# Designing a minibinder against a bacterial universal stress protein

A proline, set just before the last strand of a bacterial universal stress protein, was the landmark of this binding site. We can follow a 64-residue minibinder as its side chains were changed around that spot. All the structures and binding effects here were computed, and none was measured.

The target: MKKILVATDFSGPSVEAVRYALKFAAQFEAQLLLLHVLHDPAEAPGFYSSKKAGKKVLRNMEEAASEMMNEFVGKHFKDFKKVVAKIIPGLPAEEIVRLAEKEKAEMIVIGTRGHSGLKRLMIGSVTDRVIREASCPVLTVS

The starting binder: MHSSEFLMAIPTPNGILQLDKHTDEDGRIYYVLYSLDPETGKAKAFLHFKEKDLEYILDLFKKN

Predicted complex (target, then binder):
Amino acid sequence: MKKILVATDFSGPSVEAVRYALKFAAQFEAQLLLLHVLHDPAEAPGFYSSKKAGKKVLRNMEEAASEMMNEFVGKHFKDFKKVVAKIIPGLPAEEIVRLAEKEKAEMIVIGTRGHSGLKRLMIGSVTDRVIREASCPVLTVS
Amino acid sequence: MHSSEFLMAIPTPNGILQLDKHTDEDGRIYYVLYSLDPETGKAKAFLHFKEKDLEYILDLFKKN
């Protein structure tokens, strides 16, 4: 096992998914891809009033997510250097599966809870779709 | 109808590895491997995979 993809929304529950991914990456001496999928600002109120304003808001969101990612990596990956962090705008299930295929990840790790505090993160949509569509094993962490 | 079938349990120093076979409503077969906490009898992490990966996953966890 050479490459493991883990998705995070920076929430406390997603930290458990990262901890499991770190255990496997250390055990198998694998590279870890840390992915955050950024919400598409085109669905936010007011962004359709100007394409130029929408691009500026997306850049600001990407910059904010980049700062959060840098802090997250500094906190949780200080003793593990084989990590590559990526921020990709789009739909979570689509971008998770697409990146896993592009990078030839041999495992996907995702949490079943997110910021909303639901018992399971996107159980009927994101998690199920990733399990069905991924070409590699999927570890779900609750 | 979604069904599940117990295939095996493997005792380890950190708990029990359990493997289940699932058949979804579309007749698709997939497997779930998980570790049961010996103190609570519950699992927090579930590895989902397809039949093509079954031997690879089992060999991986037998060696580690």

Let us get our bearings. The binder's fourth strand paired with the target's last, with backbone hydrogen bonds joining binder K44, F46 and H48 to target S142, T140 and V138, respectively. Our proline, target P137, lay against binder L47, F49, D53 and I57. Farther along the binder's helix, L60 and F61 met target F28 and F24. This design was the initial running best.

## Variant 1

D53P + Y56F + L60E + F61A was predicted to destabilize the complex. All four sat in the binder's helix, which lost its packing against target P137, F28 and F24. Proline can distort a helix, glutamate suits an aromatic surface poorly, and alanine has little reach, so several causes were plausible.

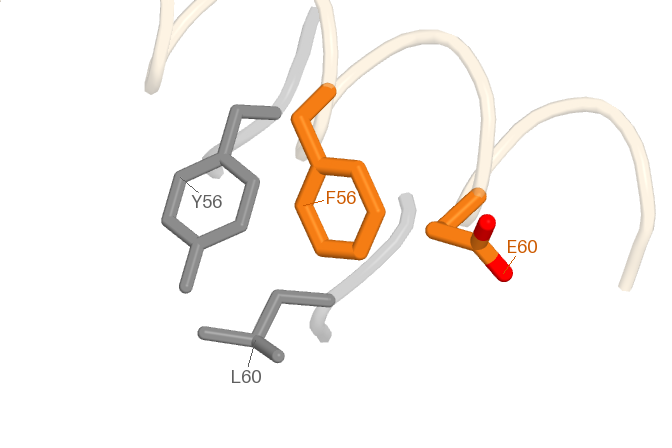
L60E and Y56F, with the old binder laid onto the new pose, old side chains gray and new ones orange; target residues, blue elsewhere, are too distant to appear. The close-ups each come from a single predicted structure, whose polar contacts are dashed; the description keeps to bonds found in a majority of the models.

## Variant 2

F46Y + L47Y scored far below the running best. Binder position 46 kept its backbone pairing, but Y47 leaned toward target F24 and left P137, while binder F61 lost touch with F24. The larger ring may have intruded on space the helix needed.

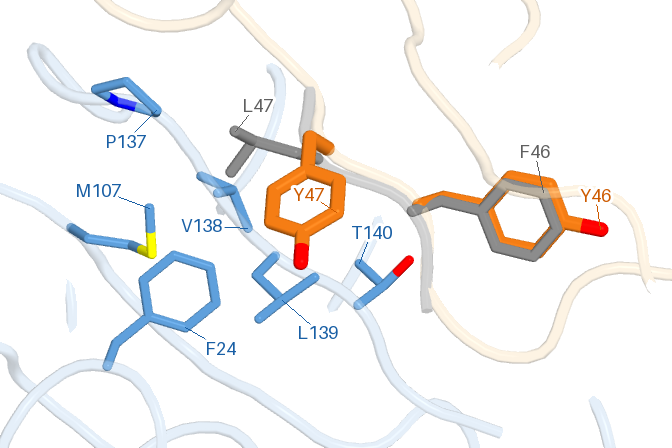
L47Y and F46Y with target F24, M107 and P137 through T140.

## Variant 3

A43S + K44R left the modelled interaction essentially unchanged. In the loop before the pairing strand, S43 still only grazed target S142, while R44 added a salt bridge to target E16. A new charge pair, then, need not bring a gain, and neither substitution was kept.

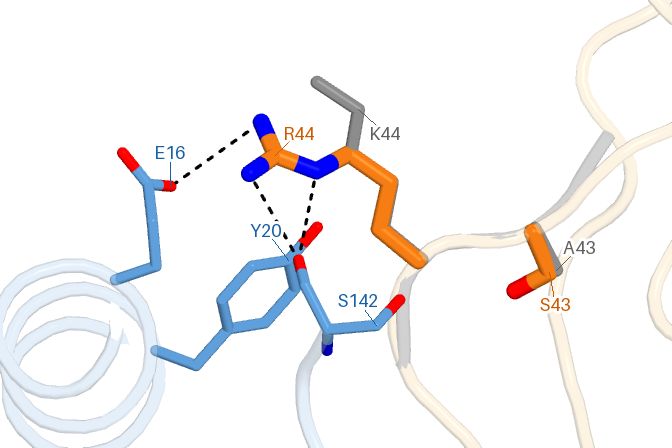
K44R and A43S beside target E16, Y20 and S142.

## Variant 4

For A43E + L47W + H48M + F61H, the predicted effect was strongly negative. The binder could not be placed reliably, so we have no new contacts to read. Its old L47, H48 and F61 had rested on target P137, I131 and F24, among others, and disturbing them together was perhaps too much.

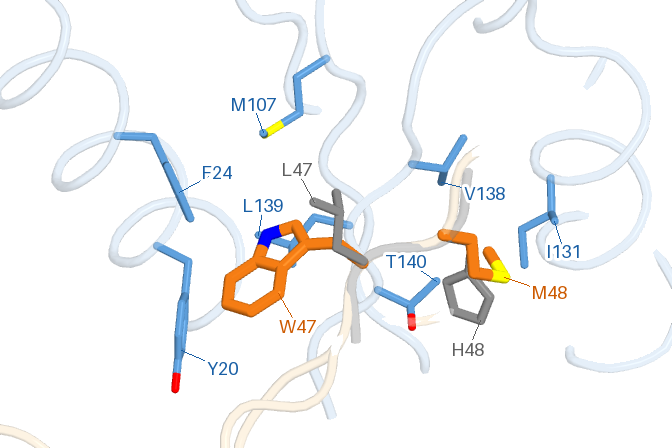
L47W and H48M laid onto the earlier design's pose, near target F24, M107, I131 and L139.

## Variant 5

F46L + F49K + Y56I + F61M was expected to hurt badly. Again, no dependable arrangement emerged. Trading the binder ring that lay on target P137 for a charged lysine was one suspect, though the other strand and helix changes could not be cleared.

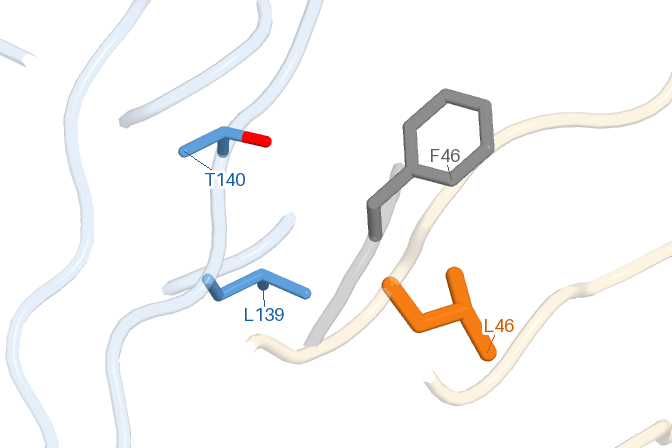
F46L superposed on the earlier design's pose, beside target L139 and T140.

## Variant 6

With F46Q + F61M, the modelled interaction got much weaker. Binder Q46 still paired with target T140, but M61 did not hold on to target F24, and binder A45 came away from target L139. Losing the ring-to-ring packing may have mattered, and new hydrogen bonds to target E106 and S142 did not compensate.

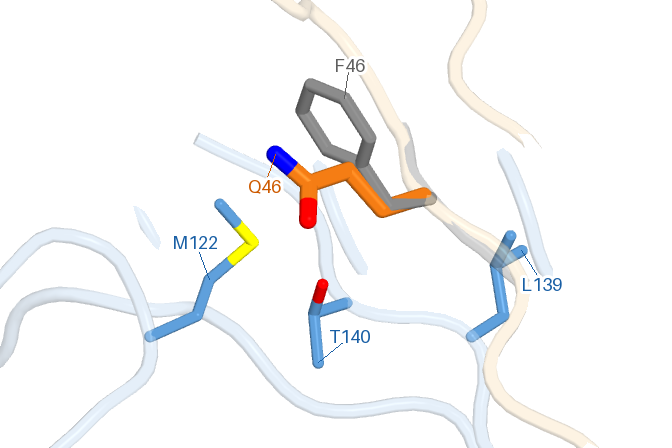
F46Q with target M122, L139 and T140.

## Variant 7

K44Q + F46W scored about level with the running best. Binder Q44 gained hydrogen bonds to target E16 and Y20, and W46 reached target S142 while preserving the strand pairing. There was apparently room for a big ring here, but the pair was not carried forward.

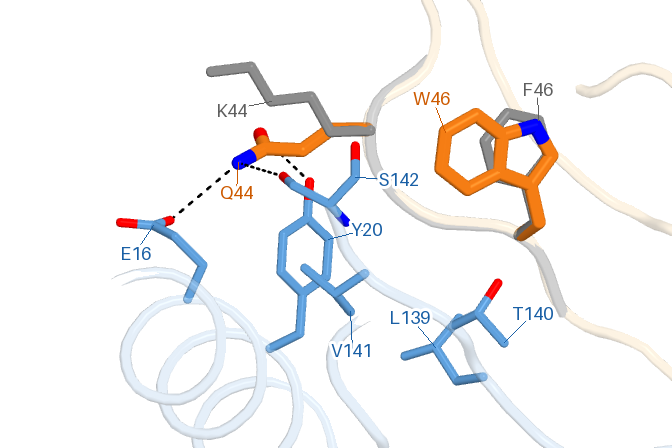
K44Q and F46W near target E16, Y20, T140 and S142.

## Variant 8

The predicted effect of F46N + L47A was negative. Binder N46 held the backbone pairing, but where leucine had nestled against target P137 and L139, A47 scarcely reached the target. Binder K50 also lost its hydrogen bonds to the backbone of target R132 and A134. Alanine probably left a hydrophobic space underfilled.

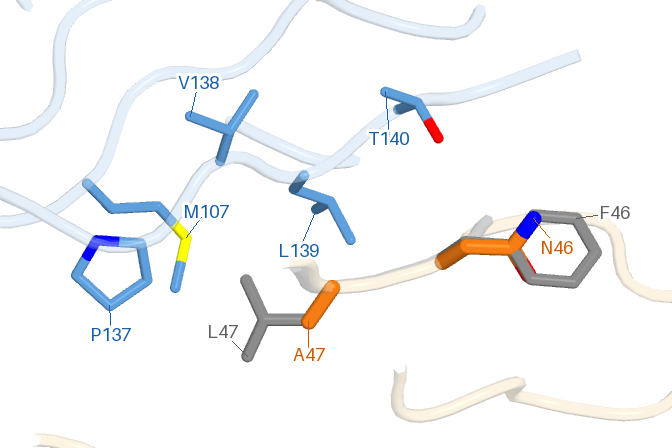
F46N and L47A with target M107 and P137 through T140.

## Variant 9

L36I + H48R was expected to hurt. Binder loop position 36 had no lasting contact either way, which turns our attention to 48. Arginine kept the contact with target I131 and a hydrogen bond to T140, but no longer packed against T140. The compact histidine ring may have fitted better.

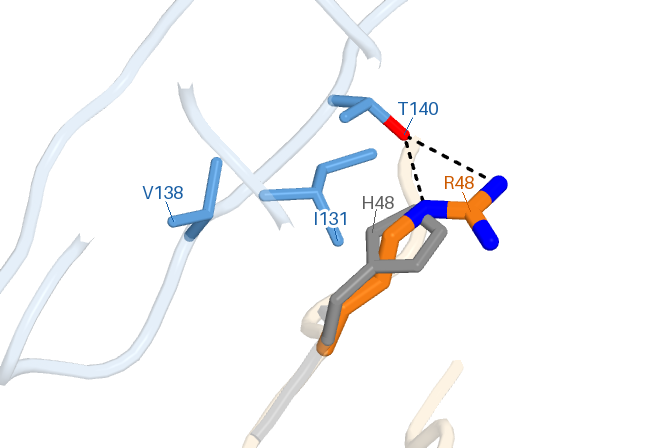
H48R among target I131, V138 and T140.

## Variant 10

A43G + L47D + D53N + L60Q was predicted to destabilize the complex severely. Its geometry was too uncertain to interpret. Both binder leucines had covered nonpolar target surface, at P137, L139 and F28, where polar replacements would likely pay heavily for shedding water.

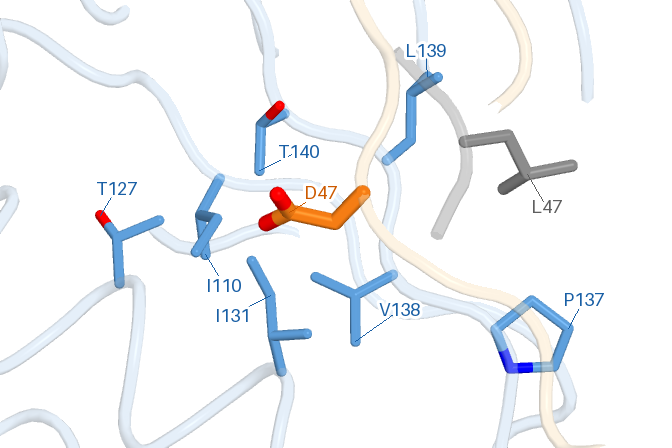
L47D laid onto the earlier design's pose, with target I131 and P137 through T140.

## Variant 11

N14R + F46K scored above the running best and replaced it. In a binder loop that had made no stable contact at position 14, arginine now lay against target Q27. K46 retained the pairing with target T140, and binder Y56 gained hydrogen bonds to target M1 and E106. Arginine's reach offered one explanation, but neither substitution was tested alone.

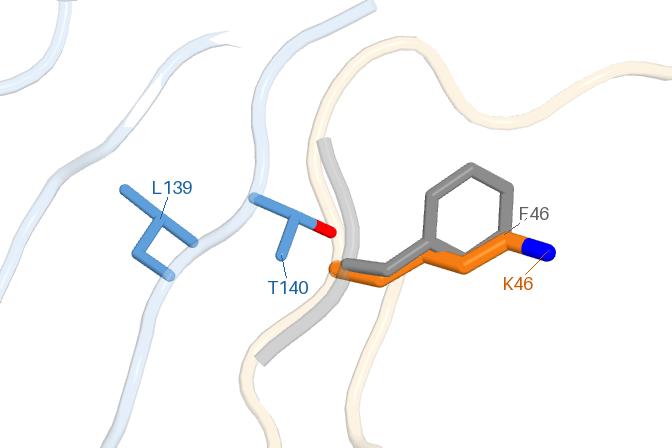
F46K beside target L139 and T140.

## Variant 12

A45R + N64H made the modelled interaction far weaker. No trustworthy binding geometry remained. The binder's small A45 had been tucked against target Y20 and L139, where a long, charged arginine might not fit. Replacing the terminal N64 also put contacts with target Q27 and F28 at risk.

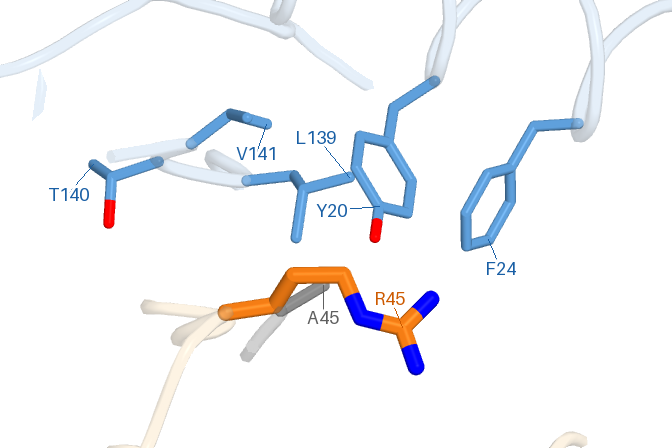
A45R with target Y20, F24 and L139 through V141.

## Variant 13

F49M + D53N was predicted to stabilize the complex, and both substitutions were carried forward. Each stayed against target P137, and N53 added a hydrogen bond to the backbone of target S135. Notice that asparagine can donate such a bond where aspartate ordinarily cannot. That may have helped, as may methionine's flexibility or a new salt bridge between binder D24 and target R132.

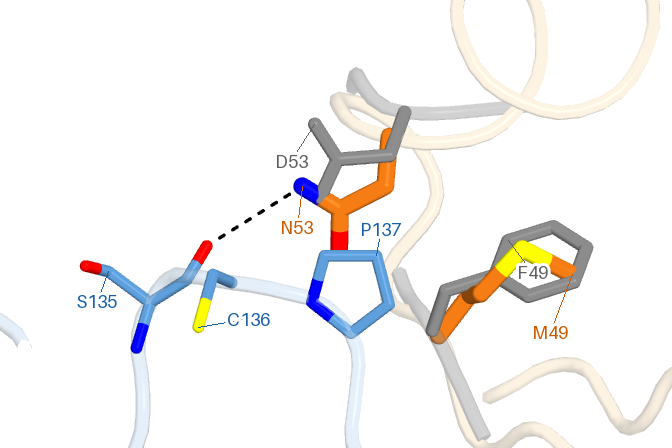
D53N and F49M around target S135, C136 and P137.

## Variant 14

R14K + H48E scored below the running best. Binder K14 still met target Q27, whereas E48 kept the strand pairing but lost histidine's packing against target T140. Arginine had lost the same packing, suggesting that shape counted for more here than the sign of the charge.

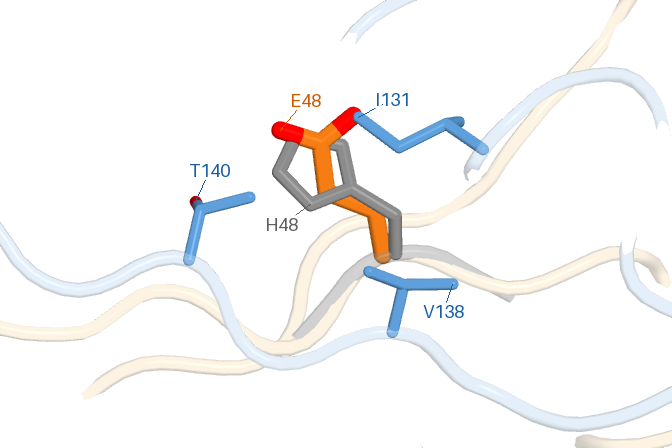
H48E with target I131, V138 and T140.

## Variant 15

D20E + K46A + H48S + N53T had a large negative predicted effect. The binder shifted, bringing its V32 and Y34 onto target L118 and taking its R14 off target Q27. S48 no longer touched target T140, while T53 lost the bond to target S135 and only brushed P137. The new contacts apparently could not replace the old.

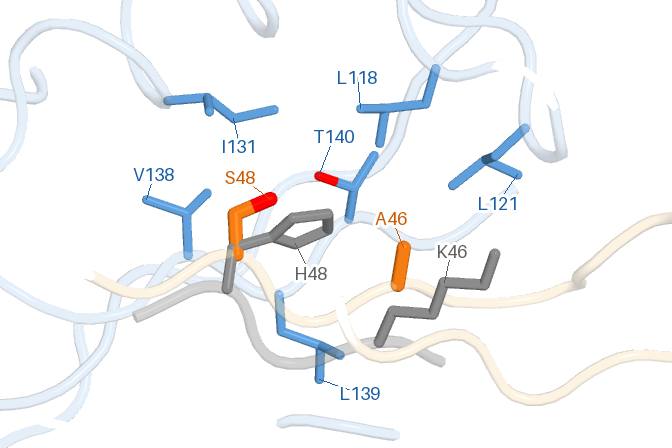
H48S and K46A near target L118, L121, I131 and T140.

## Variant 16

M1S + D20E + D24W + K46F was expected to help, and became the running best. Binder positions 1, 20 and 24 made no persistent target contact, the salt bridge to target R132 disappeared, and the restored F46 paired just as lysine had. Elsewhere, binder R28 and Y30 settled against target R132 and I131, and H48 hydrogen-bonded to T140. The substituted residues' own contacts did not explain the gain.

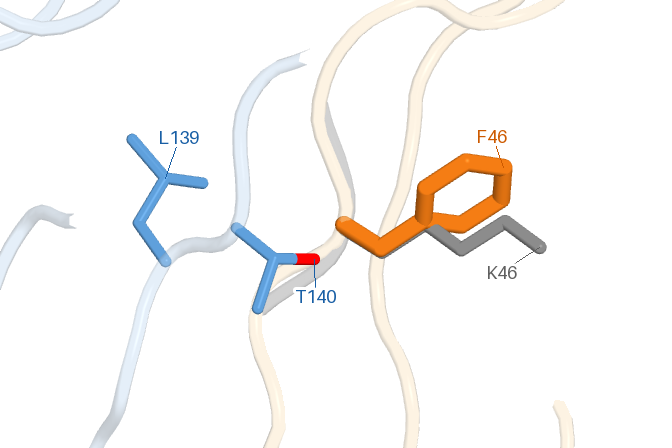
K46F alongside target L139 and T140.

## Variant 17

A45I + L47P scored far below the running best. The binder's position could not be established. Its L47 had touched target M107 and P137 through L139, and proline probably both sacrificed that packing and bent the strand. Isoleucine may also have crowded target Y20.

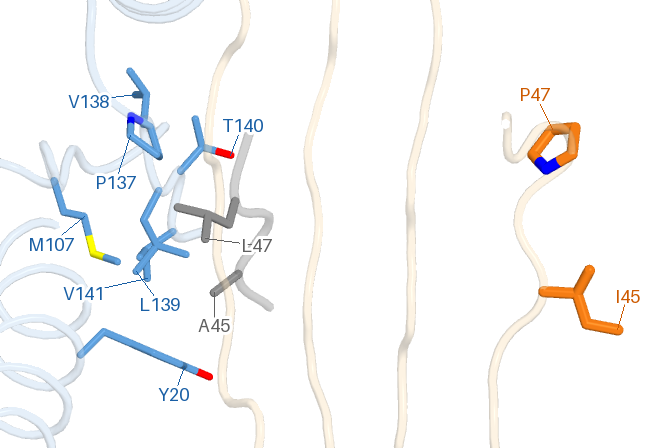
A45I and L47P laid onto the earlier design's pose, near target Y20, M107, P137 and L139.

## Variant 18

With L47W + H48F, the modelled interaction weakened sharply. Binder F48 kept the packing on target I131 and T140 and reached L121, but could not supply histidine's hydrogen bond to T140. W47 left target P137 for F24, and binder A45 lost target L139. We saw that pattern with tyrosine too, hinting that position 47 accommodated aromatic bulk poorly.

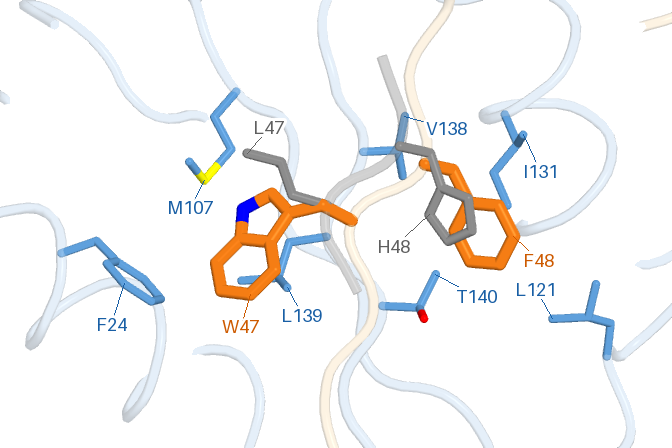
H48F and L47W with target F24, L121, I131, L139 and T140.

## What this target wanted

The overall best was variant 16, which scored far above the start and had a confidently predicted interface. It carried M1S + N14R + D20E + D24W + F49M + D53N, with position 46 back at phenylalanine.

Its sequence: SHSSEFLMAIPTPRGILQLEKHTWEDGRIYYVLYSLDPETGKAKAFLHMKEKNLEYILDLFKKN

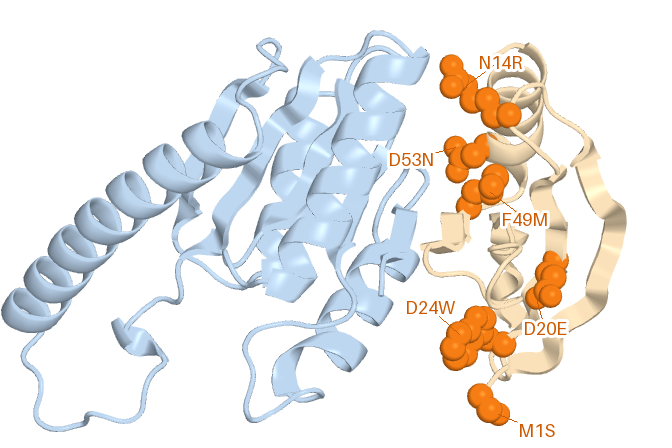
The whole final complex, with the target pale blue, the binder pale orange and side chains that differ from the start as orange spheres.

So what should we take away? The predictions favored an intact strand pairing, from binder positions 44, 46 and 48 to target S142, T140 and V138. Positions 44 and 46 worked largely through their backbones and allowed some variety. Nearby, the favored side chains were a small alanine at 45 against target Y20 and L139, a medium aliphatic leucine at 47 beside target P137, and a histidine at 48, able both to pack and to hydrogen-bond by target I131 and T140.

Around target P137, the predictions favored binder M49 together with a neutral amide at 53, supported by I57. They also favored hydrophobic L60 and F61 over target F28 and F24, Y56 bonding to target M1 and E106, and a long side chain at 14 reaching target Q27.

Because substitutions always came in groups, each preference remained an inference. With that caution, the predictions argued against bulk at binder position 45, against aromatic, tiny or charged residues or proline at 47, against replacing H48, and against stripping the helix of its hydrophobic face.